User: The target is a bacterial DUF5615 domain-containing protein.

Target sequence: MKLLLEMNLSPEWGPVLATVGWQAIHWSTVGKATAADTEIMAWAKASGYIVFTNDLDFGALLHATGAHAPSVIQIRGEDIRTASAGMVVISALQAALQDLAAGALVTIDPRKMRISMLPLRPTSL

Starting minibinder: QPLTVKLFFIAHMYILEKLDDKGMTREDKKEELRKKLKKKGISDKQIELAIKIYDLLADIFKRELQ

Folding the sequences together gives this model.
């Protein structure tokens, strides 16, 4: 699994995720700090990355566009540092690994995880 | 569950349990963790991996909590 840490997340998530065998890169190594969310999402889709964010806007983009990718992991909470959120995030990744690989929005509330398979709105048949 | 995820949780929880323990050095805390894991029958190889994860997380958490 390849994770893209968006600008609001500490680069320290990279080494933490590596302890459990997951690759992570920070957007600051990829593009401009001022990049629009749509640019970040397009790059993640094209490059095969799952977006890790604290921002509701990425989920809203999945809903608005009806996209099948990229998968997004949203962490909610006031303290998203690795010391506070590390166990919750890694637990969620373990539980949702197959869904994230297939295309999903995973939302991590302080005590709940929600998984919504992409697309977030019906596709035409 | 992969072994590394289990060892990650052990190390992470132990650091949090010991955040307020001002009477122990980092090496004291690592030695206590070794003894606890050995008492639970965890192999020496797995214990040393847990200690490596402990060191990594302790450094990261120190930087975050500044």
């Amino acid at each position: 699994m390849k994770l893209l840490l968006e600008m609001n997340l500490s680069p320290e998530w990279g080494p933490v995720l590596a302890t459990v065998g997951w690759q992570a890169i920070h957007w600051s190594t990829v593009g401009k700090a001022t990049a629009a969310d749509t640019e970040i999402m397009a790059w993640a889709k094209a490059s095969g990355y799952i977006v890790f964010t604290n921002d509701l806007d990425f989920g809203a983009l999945l809903h608005a566009t009806g996209a099948h990718a990229p998968s997004v992991i949203q962490i909610r909470g006031e303290d998203i540092r690795t010391a506070s959120a590390g166990m919750v995030v890694i637990s969620a990744l373990q539980a949702a690994l197959q869904d994230l690989a297939a295309g999903a929005l995973v939302t991590i509330d302080p005590r709940k995880m929600r998984i919504s398979m992409l697309p977030l709105r019906p596709t035409s048949l | 569950q992969p072994l590394t995820v289990k060892l990650f949780f052990i190390a992470h929880m132990y650091i949090l349990e010991k955040l307020d323990d001002k009477g122990m050095t980092r090496e004291d805390k690592k030695e206590e963790l070794r003894k606890k894991l050995k008492k639970k029958g965890i192999s020496d190889k797995q214990i040393e991996l847990a200690i490596k994860i402990y060191d990594l997380l302790a450094d990261i958490f120190k930087r975050e909590l500044q």

Reply: Every structure and binding outcome here is a computed prediction, with nothing measured in an experiment.

User: The binder's loop residue Pro2 rests against target Gln94. What does Pro2→Ala do?

Reply: Predicted binding is reduced. Alanine only grazes Gln94, probably because it offers less surface than the proline ring. The starting design remains the incumbent, the best so far.

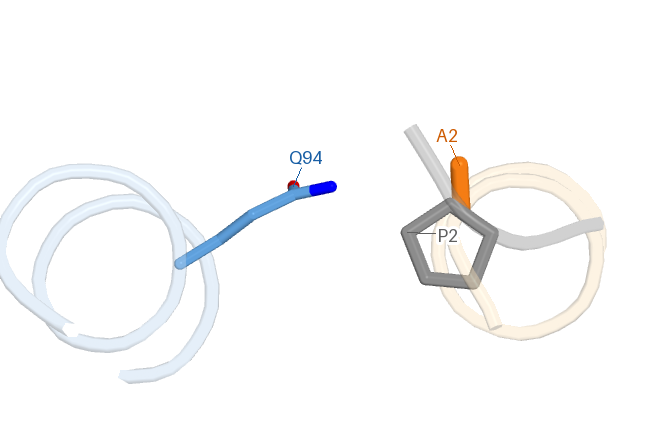
Pro2→Ala, with the old side chain gray, the new one orange and target Gln94 blue. These views use one predicted model apiece and draw its polar contacts as dashes; some don't hold up in repeat predictions, and the text doesn't count them.

User: What about Pro2→Ala/Ile53→Asn? Binder Ile53, in helix 3, has no stable contact with the target.

Reply: Predicted binding improves, and this mutant becomes the incumbent. Ala2 now meets target Val20, and Asn53 meets target Thr19. Binder Leu3 gains a backbone hydrogen bond to Thr19, while binder Leu16 reaches target Ala83. Since Ala2 alone hurts, Asn53 probably drives the gain, its amide perhaps suiting the polar threonine.

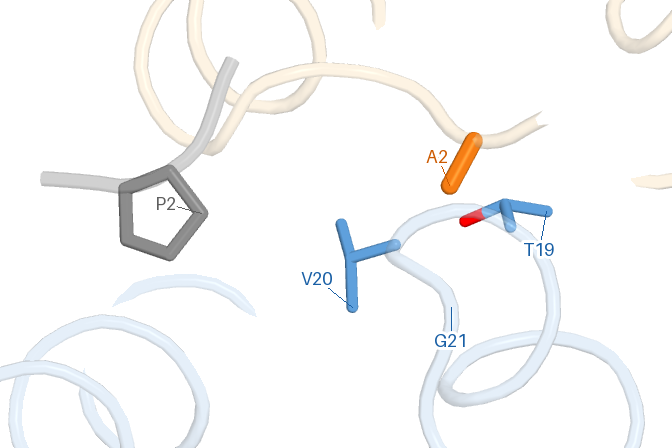
Pro2→Ala near target Thr19, Val20 and Gly21, with the old binder overlaid on the new pose.

User: In helix 1, His12 hydrogen-bonds to the backbone of target Ala83 and touches Ala83 and Met87. How does His12→Phe fare?

Reply: Predicted binding is greatly reduced, and the binder cannot be placed reliably. Phenylalanine keeps a ring but lacks the nitrogens for that hydrogen bond, a likely cause.

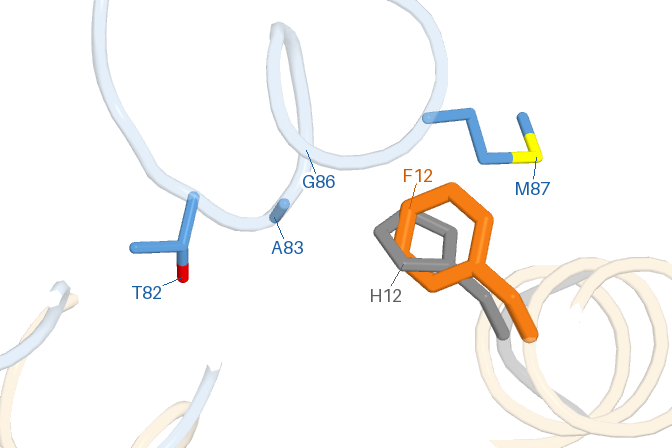
His12→Phe overlaid on the earlier pose, near target Thr82, Ala83, Gly86 and Met87.

User: And Ile60→Leu, in helix 3, where isoleucine lies against target Glu12 and Val16?

Reply: It sharply reduces predicted binding. Leu60 keeps Glu12 but trades Val16 for target Thr82. Binder Leu57 also loses Val16, and binder Glu64 comes near the similarly charged Glu12. Isoleucine's shape seems to matter, beyond its hydrophobicity.

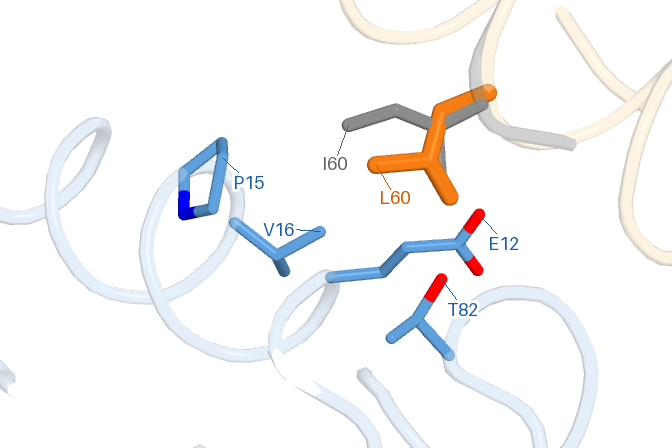
Ile60→Leu with target Glu12, Pro15, Val16 and Thr82.

User: Phe8, in helix 1, sits among target Val16, Val20 and Ile90. What happens with Phe8→His?

Reply: Predicted binding falls steeply, leaving no dependable model of the complex. A smaller, polar ring probably suits this hydrophobic patch poorly.

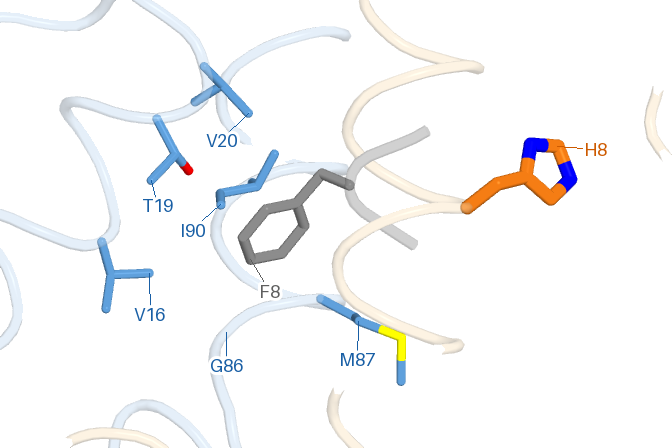
Phe8→His on the earlier pose, with target residues including Val16, Val20 and Ile90.

User: Further along that helix, Met13 touches target Met87. What about Met13→Ile?

Reply: The reduction in predicted binding is large, and the binder's placement becomes uncertain. Isoleucine branches close to the backbone and may fit badly where a slender, flexible chain sat.

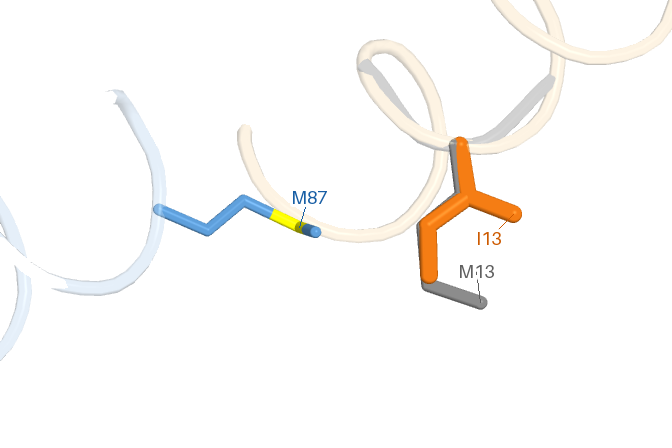
Met13→Ile on the earlier pose, beside target Met87.

User: Val5, early in helix 1, contacts target Ile90 and Gln94. What does Val5→Gly give?

Reply: Much reduced predicted binding. Gly5 holds no lasting contact, the binder shifts, and its Phe9 loses target Ser91. Glycine removes the hydrophobic side chain and may also loosen the helix.

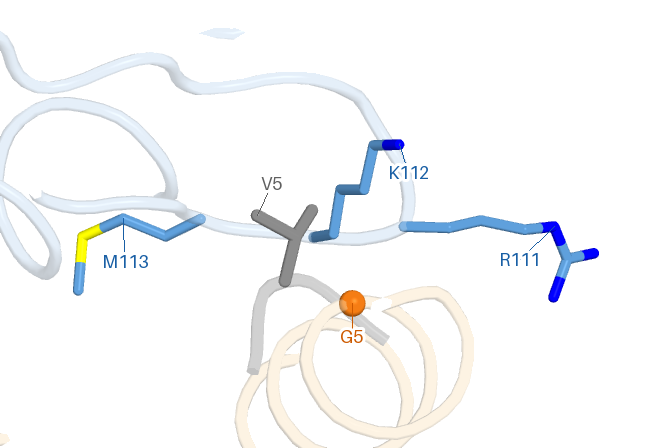
Val5→Gly with target Arg111, Lys112 and Met113, the old binder overlaid on the new pose.

User: Ala50, in helix 3, makes no consistent target contact. How does Ala50→Thr do?

Reply: It improves predicted binding and is carried into the incumbent. Thr50 also stays off the target, so the contacts do not explain the gain.

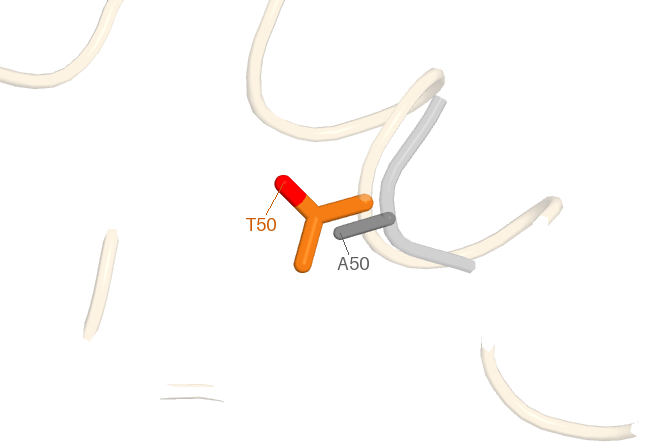
Ala50→Thr, with no target residue close enough to draw.

User: What about Met13→Arg, replacing the binder methionine that touches target Met87?

Reply: Predicted binding is strongly reduced, with no trustworthy arrangement of the two proteins. Arginine's broad guanidinium group may be hard to accommodate here.

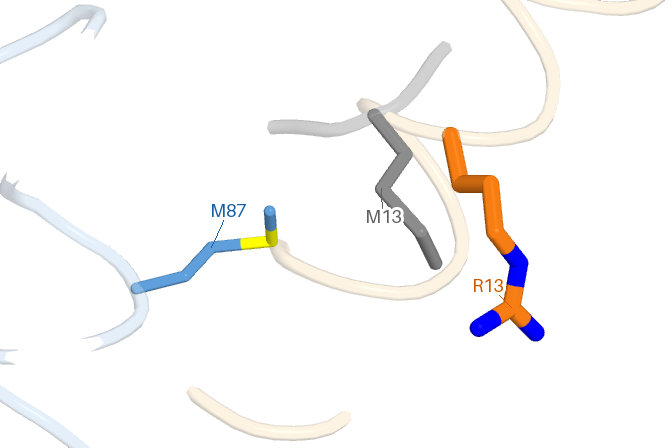
Met13→Arg on the earlier pose, beside target Met87.

User: Phe9, in helix 1, lies on target Met87 and Ser91. What follows from Phe9→Tyr?

Reply: A large drop in predicted binding. Tyr9 keeps only Met87. Elsewhere, binder Leu3 loses its packing against target Thr19, binder His12 its hydrogen bond to target Thr82's backbone, and binder Leu57 its contact with target Val16. The added hydroxyl may lack room, unsettling the wider interface.

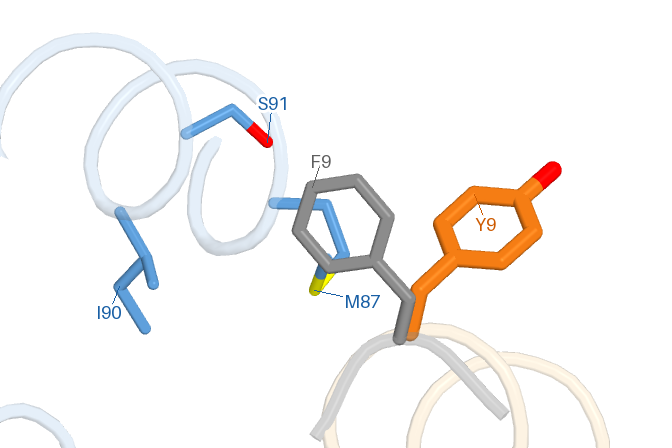
Phe9→Tyr with target Met87, Ile90 and Ser91.

User: Loop residue Leu3 touches target Thr19 and bonds to it backbone to backbone, while Leu57 in helix 3 contacts target Val16. What about Leu3→Pro/Leu57→Arg?

Reply: Together they greatly reduce predicted binding, and no reliable complex emerges. Proline lacks a backbone NH to donate, and arginine brings charge to a hydrophobic contact. Either or both could be responsible.

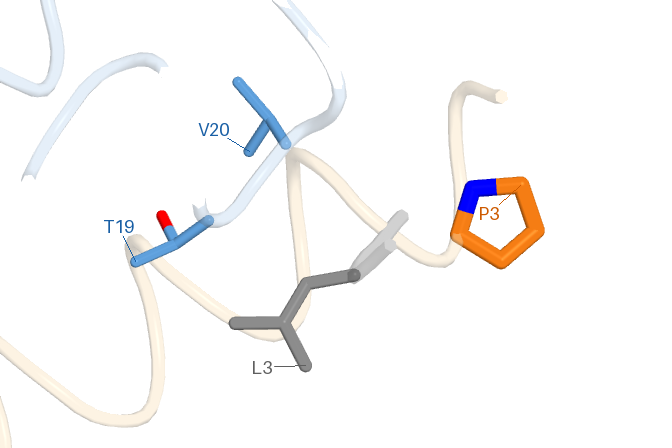
Leu3→Pro on the earlier pose, near target Thr19 and Val20.

User: Leu7, in helix 1, has no regular partner on the target. What does Leu7→Ala do?

Reply: Predicted binding is improved, making this mutant the incumbent. Ala7 has no partner either, and binder Phe8 loses a contact with target Met87, so the contacts offer no explanation. Alanine favors helices, and the effect may lie within the binder.

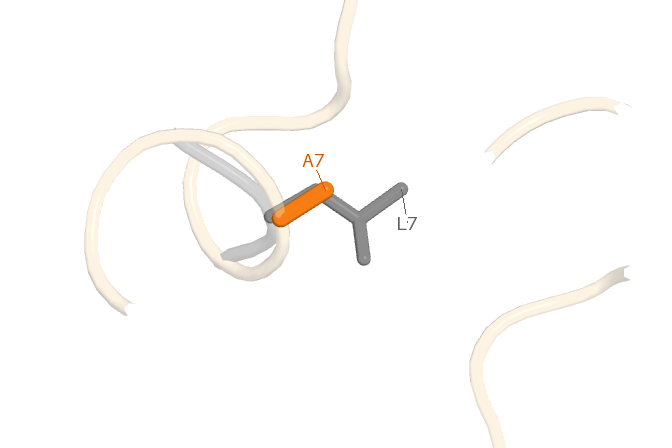
Leu7→Ala, with no target residue near enough to show.

User: And Tyr54→Phe, in helix 3, where tyrosine lacks a persistent target contact?

Reply: Predicted binding is essentially unchanged, so the incumbent keeps Tyr54. Phe54 likewise stays clear of the target, though binder Phe9 loses target Ser91. The hydroxyl appears dispensable.

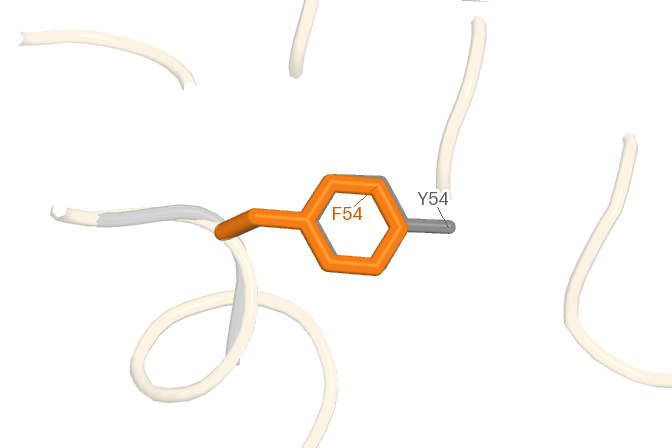
Tyr54→Phe, with no target residue within drawing range.

User: Binder Leu57 touches target Val16, and binder Ile60 touches target Glu12 and Val16. How does Leu57→Phe/Ile60→Lys fare?

Reply: Predicted binding drops heavily, and the binder finds no convincing position. A larger ring and a new charge may both disturb packing around Val16, but their effects cannot be separated.

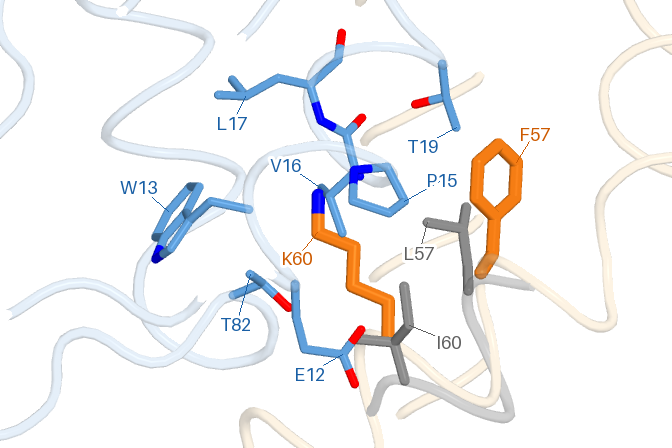
Leu57→Phe/Ile60→Lys on the earlier pose, with target residues including Glu12, Pro15, Val16 and Thr19.

User: What does Met13→Lys do at the binder's contact with target Met87?

Reply: It leaves predicted binding about the same, and the incumbent keeps Met13. Lys13 has no sustained target contact, so touching Met87 from here seems optional. Lysine is unbranched and flexible like methionine, suggesting that isoleucine and arginine suffer for their shapes, although those mutations were made in earlier incumbents.

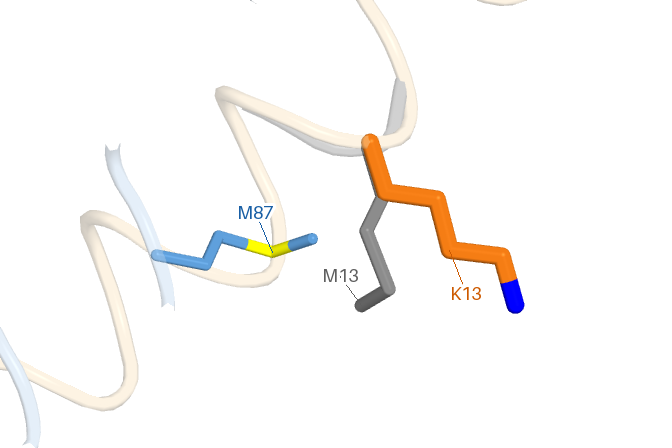
Met13→Lys beside target Met87.

User: Arg63, in helix 3, forms a salt bridge with target Glu12. What about Arg63→Tyr?

Reply: There is little change in predicted binding, and Arg63 stays. Tyr63 leans on Glu12, while binder Glu64 comes close to that same negative charge. Ring packing may make up for the salt bridge, or the bridge may contribute little.

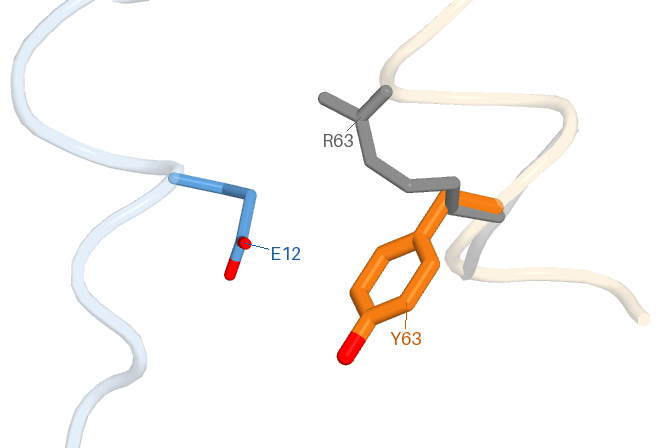
Arg63→Tyr beside target Glu12.

User: Binder Asn53 rests on target Thr19. What happens with the reversal, Asn53→Ile?

Reply: Predicted binding is greatly reduced, with no well-defined placement. This mutation isolates position 53 and supports Asn53 as the source of the earlier paired gain. A small polar side chain seems to fit beside Thr19 better than a branched hydrophobic one.

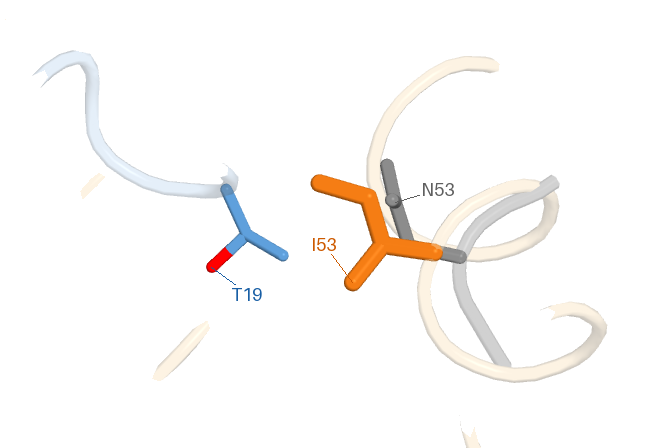
Asn53→Ile on the earlier pose, beside target Thr19.

User: And Ile60→Gln, where the binder meets target Glu12 and Val16?

Reply: Predicted binding falls far below the incumbent's, and the complex is too uncertain to assign contacts. Glutamine is longer and polar, so it probably cannot reproduce isoleucine's compact fit against Val16.

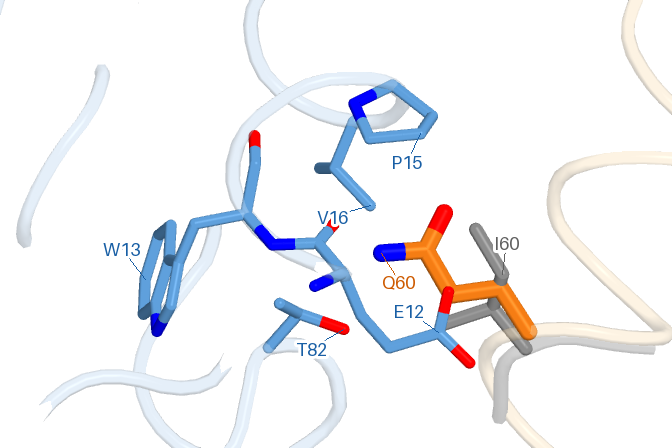
Ile60→Gln on the earlier pose, with target residues including Glu12, Val16 and Thr82.

User: Loop residue Ala2 touches target Val20, and Phe61 in helix 3 covers target Thr82 and Ala83. What does Ala2→Leu/Phe61→Met do?

Reply: The pair reduces predicted binding by a wide margin. Neither new side chain holds a target contact, and the binder moves. Its His12 loses the hydrogen bond to target Ala83, and its Asn53 leaves target Thr19. Extra bulk at position 2, loss of the ring at 61, or both may be the cause.

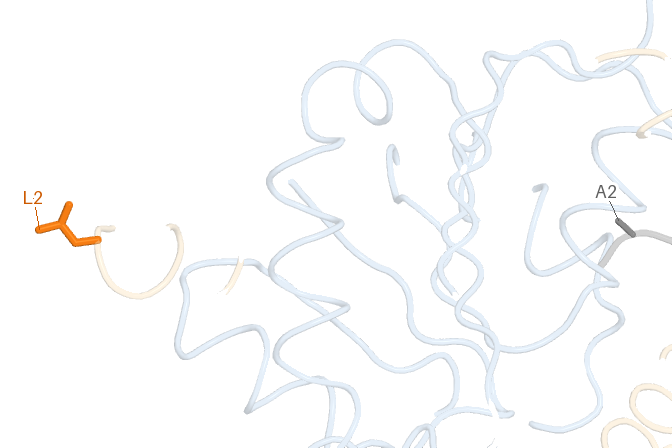
Ala2→Leu, with the old binder overlaid on the new pose and no target residue close enough to draw.

User: Which design is best overall?

Reply: The incumbent carrying Pro2→Ala/Leu7→Ala/Ala50→Thr/Ile53→Asn. Its predicted binding is greatly improved over the start, and its interface is modelled with confidence.

Final sequence: QALTVKAFFIAHMYILEKLDDKGMTREDKKEELRKKLKKKGISDKQIELTIKNYDLLADIFKRELQ

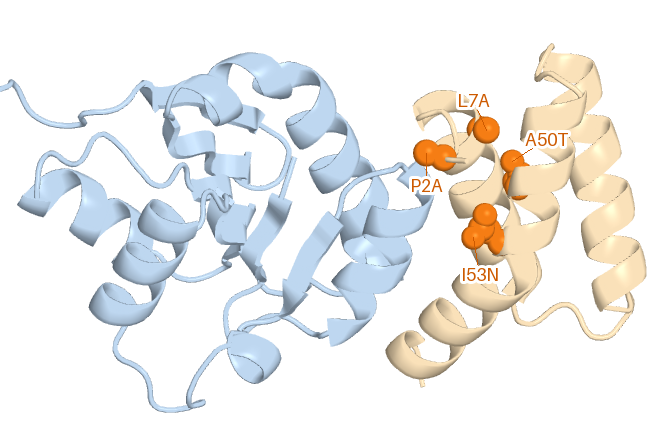
The final complex, with the target pale blue, the binder pale orange and side chains that differ from the start as orange spheres.

User: What does this target want from a binder?

Reply: The predictions favor closely fitted hydrophobic side chains: binder Val5, Phe8 and Phe9 across target Val16, Val20, Met87 and Ile90, and binder Ile60 against target Glu12 and Val16. Binder Leu3, Leu57 and Phe61 also look worth keeping, though each changes only in a paired mutant.

They favor polar side chains at particular spots, with binder Asn53 beside target Thr19 and binder His12 hydrogen-bonding to the backbone of target Thr82 and Ala83. Binder Glu64 bonds to that stretch too, but is untested. Off the interface, binder Ala7 and Thr50 help for unclear reasons, and the binder tolerates Lys13, Phe54 or Tyr63.

The changes to avoid in the binder are glycine at 5, more polar rings at 8 or 9, phenylalanine at 12, isoleucine or arginine at 13, and isoleucine at 53. At 60, the predictions reject even leucine, so matching the shape appears to matter along with matching the chemistry.